# Swapping residues in a nanobody against a RiboL-PSP-HEPN protein

The target was a RiboL-PSP-HEPN domain-containing protein from Lentisphaerota.

Target sequence: MISLRRTYKFARNRINQLRASAPPDEAFVLTMFFVEKIIRRTLLQLMIRSGMTLADAVVAMKKLKGIWAVKNAWHKYDPANRDLEAVIGKAHWDVIADSATKRNDLVHGSGNEGQRVYSQVLTPLIASLDQIRQTFTGEYKYAGWRGMKDAAGNPL

Starting nanobody, numbered sequentially rather than by an antibody scheme: QVQLQESGGGLVQSGGSLRLSCAASRNVTLRYETGWYRQAPGNQRELVASILSVGLPLYVDSVKGRFTISRDIAENTVYLQMNSLNPEDTAVYYCKGPVQLRGSLERYWGKGTQVTVSS

Every structure and every effect on binding described here came from computation, not experiment.

## R31N/G103H

Predicted binding for the R31N/G103H mutant was far weaker than for the starting design, which remained the incumbent. In the binder's CDR1 loop, R31 had formed salt bridges with target E85 and D94, while G103 in CDR3 only grazed target W68. The mutant could not be placed reliably on the target. Losing arginine's charge and reach was a plausible cause, though the bulky histidine may have contributed.

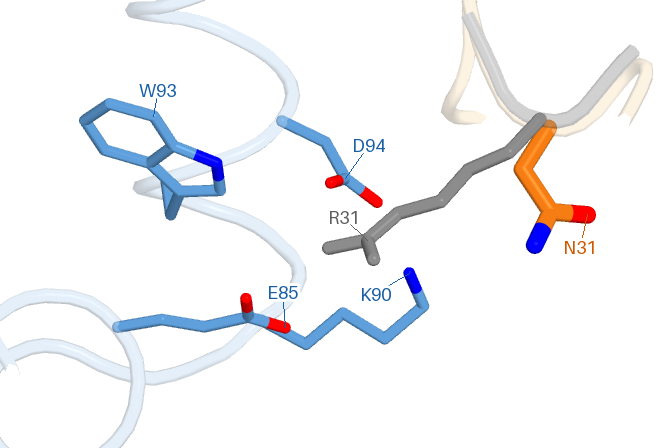
R31N beside target E85, K90, W93 and D94, with the old side chain gray, the new one orange and target residues blue. Each close-up shows one of several predicted models, with close polar atoms joined by dashes; the text goes by what most predictions agree on, which may be fewer bonds.

## S53K

S53K was expected to weaken the complex greatly. The binder's S53, in CDR2, had rested against target D94 and hydrogen-bonded to D98. Lysine might seem a natural partner for those acids, yet no convincing complex emerged, suggesting that there was too little room for its long side chain.

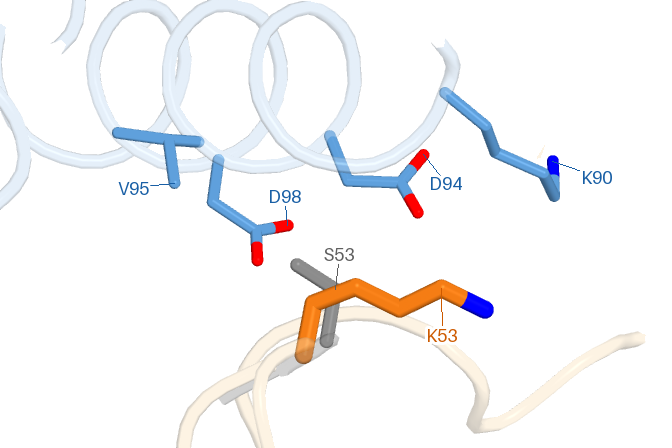
S53K among target K90, D94, V95 and D98.

## V28N/T29S

In the model, V28N/T29S left the binder about as good at binding as before, and the incumbent stayed. Neither CDR1 position made a lasting contact with the target before or after the swaps, which probably explained the indifference.

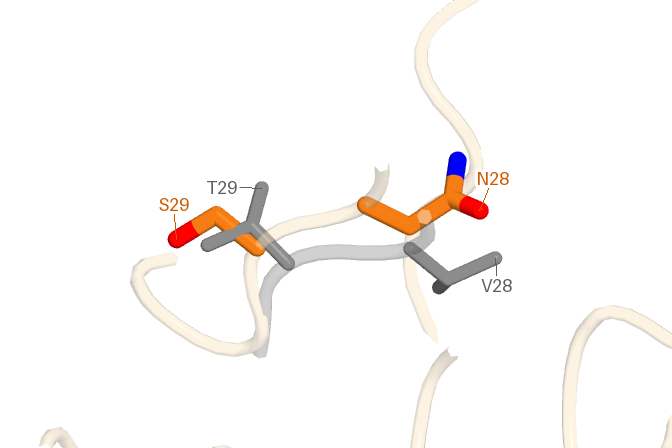
V28N/T29S, with no target residue near enough to draw.

## L58Y/L105I

With L58Y/L105I, the binder's predicted hold became much looser. Its L58 in CDR2 had leaned on target Q120, and its L105 in CDR3 on target W68. The mutant had no dependable binding position. Tyrosine adds bulk and isoleucine branches closer to the backbone than leucine, so either could have spoiled a close fit.

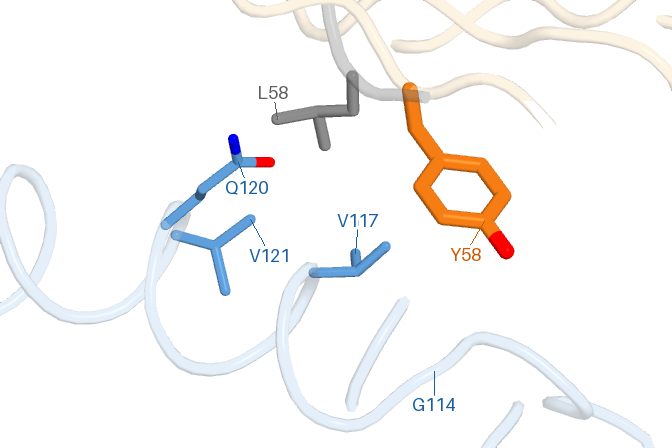
L58Y near target G114, V117, Q120 and V121.

## Y32M

The computed verdict on Y32M was strongly unfavorable. The binder's Y32, in CDR1, had nestled against target W68, D94 and A97 and hydrogen-bonded to W93. With methionine, the model found no trustworthy arrangement. A flexible, nonpolar chain probably could not replace a flat ring tipped with a hydroxyl.

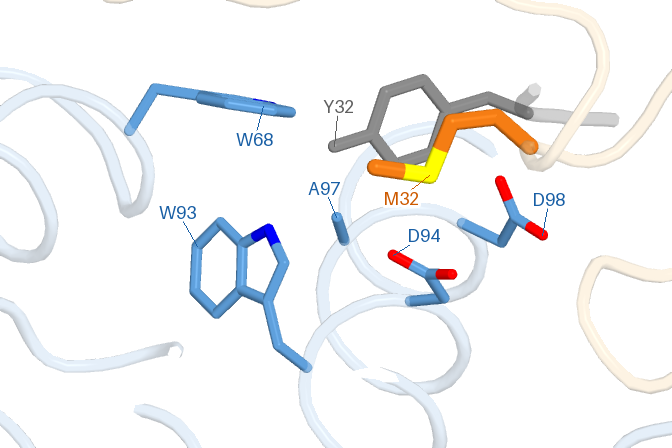
Y32M with target W68, W93, D94, A97 and D98.

## V54I/S104G

Modelled binding for V54I/S104G was stronger than for the incumbent, and this mutant took its place. In CDR2, V54 had only brushed target A91 and V95, whereas I54 settled against V95 and P124. Isoleucine's extra carbon plausibly filled out this hydrophobic patch. Binder position 104, in CDR3, stayed at the fringe of target W68, but glycine could have helped by freeing the loop, so neither swap could claim sole credit.

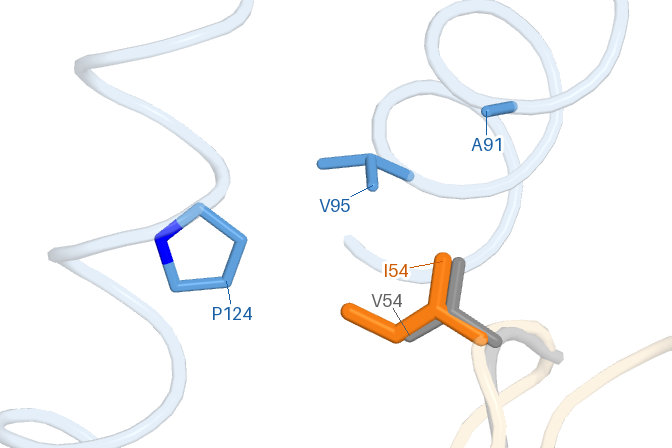
V54I beside target A91, V95 and P124.

## E33A/S53Y

E33A/S53Y was predicted to weaken the complex severely. The binder's E33, in CDR1, had made a salt bridge with target K102 and a backbone hydrogen bond to D98, while its S53 had hydrogen-bonded to target D94 and D98. No reliable complex remained. The missing charge, a ring crowded into serine's space, or both could have been responsible.

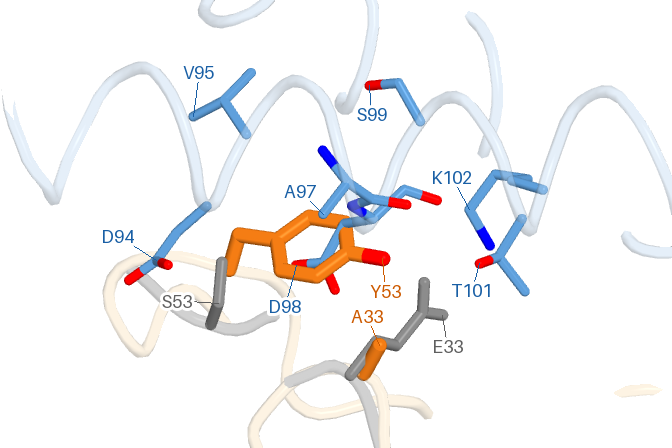
E33A/S53Y laid onto the earlier design's pose, with target residues including D94, D98, T101 and K102.

## R31N/G104M

In the model, R31N/G104M left the binder much worse at binding, with no well-defined position on the target. Binder G104 had merely skimmed target W68, while R31 had paired with target E85 and D94. This repeated the result of R31N/G103H and cast suspicion on the shared swap, although both mutants also replaced a CDR3 glycine with something larger.

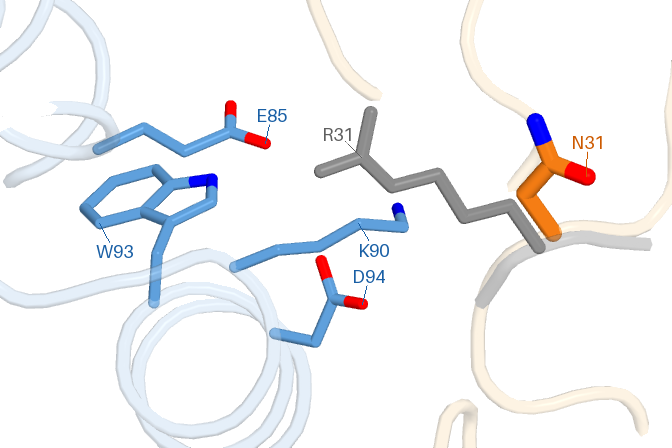
R31N near target E85, K90, W93 and D94.

## S53A

S53A tightened the binder's predicted hold and was carried forward. Alanine kept the contact with target D94 and the backbone hydrogen bond to D98, but gave up serine's other hydrogen bonds to D98 and the D94 backbone. The contacts alone did not explain the gain. Perhaps those bonds did not repay the cost of stripping water from the hydroxyl.

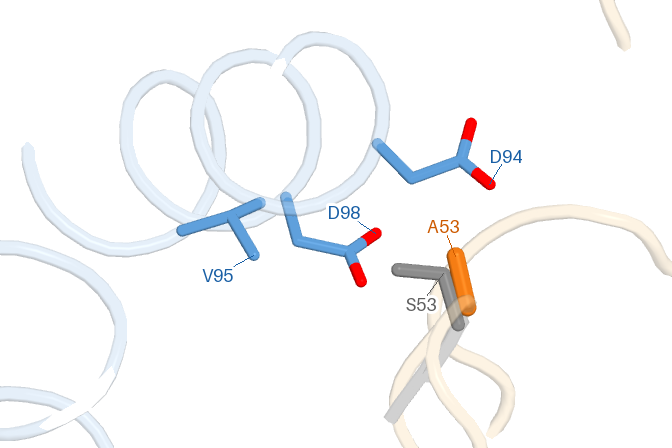
S53A beside target D94, V95 and D98.

## Y59D/G103S

The computed call on Y59D/G103S was favorable, making it the new incumbent. In CDR2, Y59 had made only glancing contact with target R116 and Q120, whereas D59 formed a backbone hydrogen bond to Q120. An acid may also have suited the neighborhood of positively charged R116.

In CDR3, G103 had lightly touched target W68 and N72, and S103 grazed just W68. Elsewhere, binder E33 stopped pressing against target D98 but kept its backbone hydrogen bond. The contributions of the swaps could not be separated.

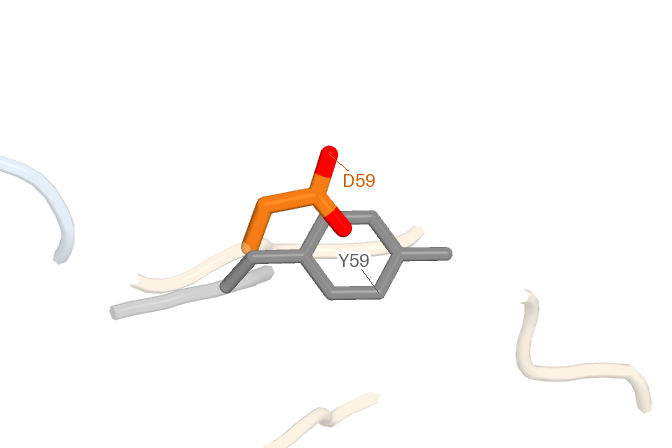
Y59D, with no target residue within drawing range.

## E33M/L56V

Predicted binding for E33M/L56V fell far below the incumbent's, and the mutant's placement was uncertain. Binder L56, in CDR2, had hardly met target Q120, so E33M was the likelier cause. Although E33 sat near the like charges of target D98 and E113, its salt bridge with K102 may have outweighed that repulsion, and methionine could offer no such pairing.

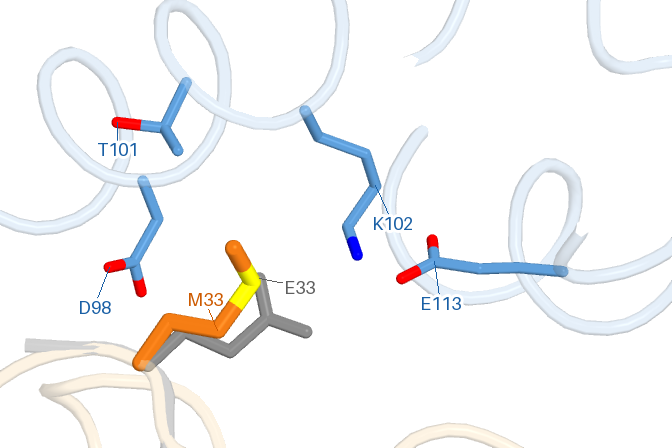
E33M laid onto the earlier design's pose, with target D98, T101, K102 and E113.

## A53S/R107Q

A53S/R107Q was expected to leave the complex about as stable as before, and it was not adopted. Serine regained its hydrogen bonds to target D94 and D98. In CDR3, R107 had originally paired with target D105 but by now lay against T101, as did its replacement, glutamine. Given alanine's earlier advantage, either R107Q offset a loss or that advantage had faded in this background.

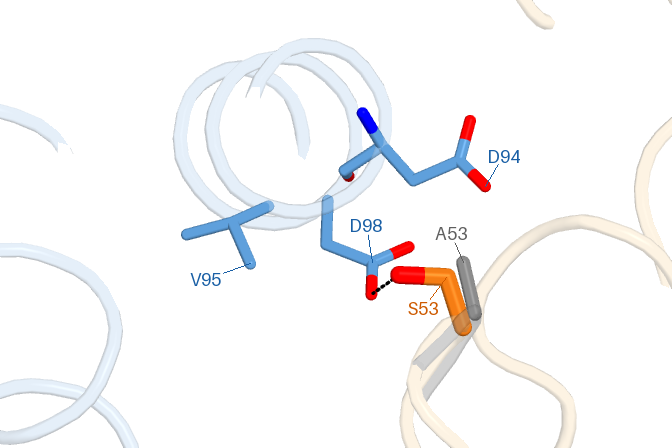
A53S beside target D94, V95 and D98.

## R31E/R107K

In the model, R31E/R107K made the nanobody a far poorer binder, even though both new residues formed salt bridges: E31 with target K90, and K107 with target D105. Binder E33 also leaned on target D98 again. However, R31's links to target E85 and D94 were gone. This mixed-charge patch seemed to prefer a positive partner despite K90, although R31E was not tested alone.

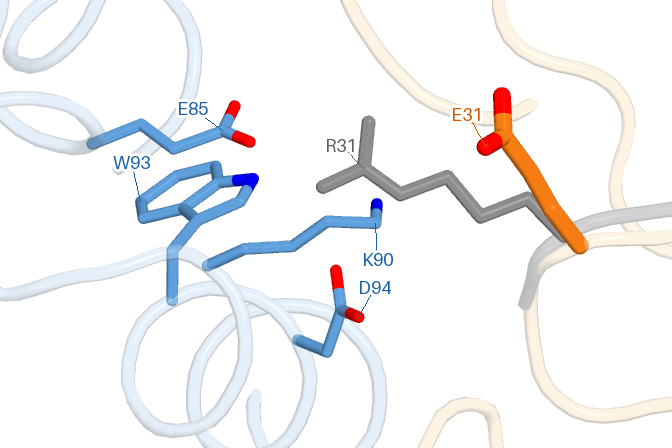
R31E among target E85, K90, W93 and D94.

## E33D/D59Y

With E33D/D59Y, the predicted grip loosened sharply, and no credible bound arrangement was found. Aspartate kept the charge at binder position 33 but, being a carbon shorter, may have fallen short of target K102. D59Y also removed the residue that had hydrogen-bonded to target Q120, so either swap could have done the damage.

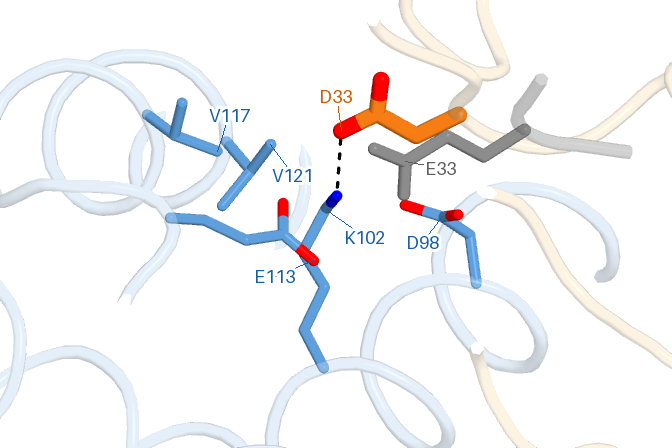
E33D with target D98, K102, E113, V117 and V121.

## A53Y

The computed effect of A53Y on binding was strongly unfavorable. Binder A53 had sat against target D94 with a backbone hydrogen bond to D98, and the tyrosine mutant could not be positioned with confidence. Together with S53K, this single swap suggested a size limit: alanine and serine fitted, while lysine and tyrosine apparently did not.

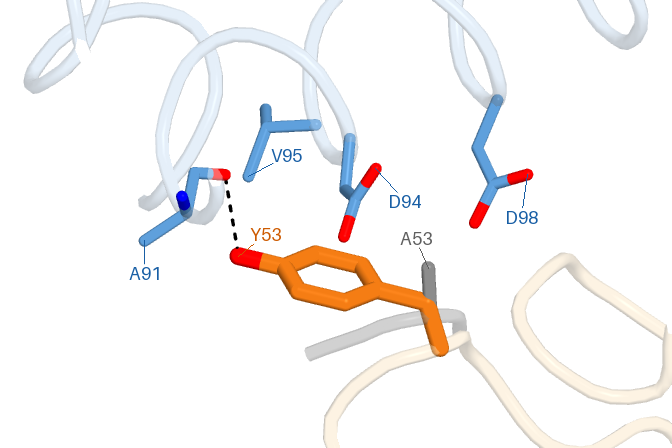
A53Y near target A91, D94, V95 and D98.

## The resulting design: S53A/V54I/Y59D/G103S/S104G

The best design overall combined V54I/S104G, S53A and Y59D/G103S. It was predicted to bind far better than the starting nanobody, with a confidently modelled interface.

Final sequence: QVQLQESGGGLVQSGGSLRLSCAASRNVTLRYETGWYRQAPGNQRELVASILAIGLPLDVDSVKGRFTISRDIAENTVYLQMNSLNPEDTAVYYCKGPVQLRSGLERYWGKGTQVTVSS

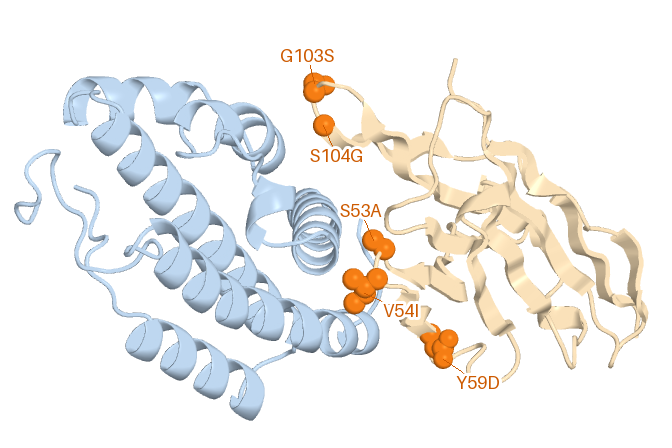
The whole final complex, with the target pale blue, the binder pale orange and side chains that differ from the start as orange spheres.

## What this target wants from a binder

The predictions favored keeping the binder's CDR1 core: a long, positive R31 for target E85 and D94, an aromatic Y32 for the surface around target W68 and W93, and a glutamate at 33 to reach target K102. Every mutant that altered these fared much worse, though only Y32 was swapped alone.

In CDR2, they favored a small residue at 53, with alanine at least a match for serine, and a hydrophobic isoleucine at 54 against target A91, V95 and P124. Aspartate at 59 also appeared welcome, but both I54 and D59 arrived alongside CDR3 swaps. Binder L58 and L105 looked worth keeping, while positions 28 and 29 seemed tolerant. Binder Y37, D61 and K96 made polar contacts with target E113, R116 and D105, respectively, but were never varied.

The changes to avoid, by these predictions, were bulk at binder position 53, loss of the tyrosine at 32, and probably removing or reversing the charge at 31 or neutralizing or shortening the acid at 33.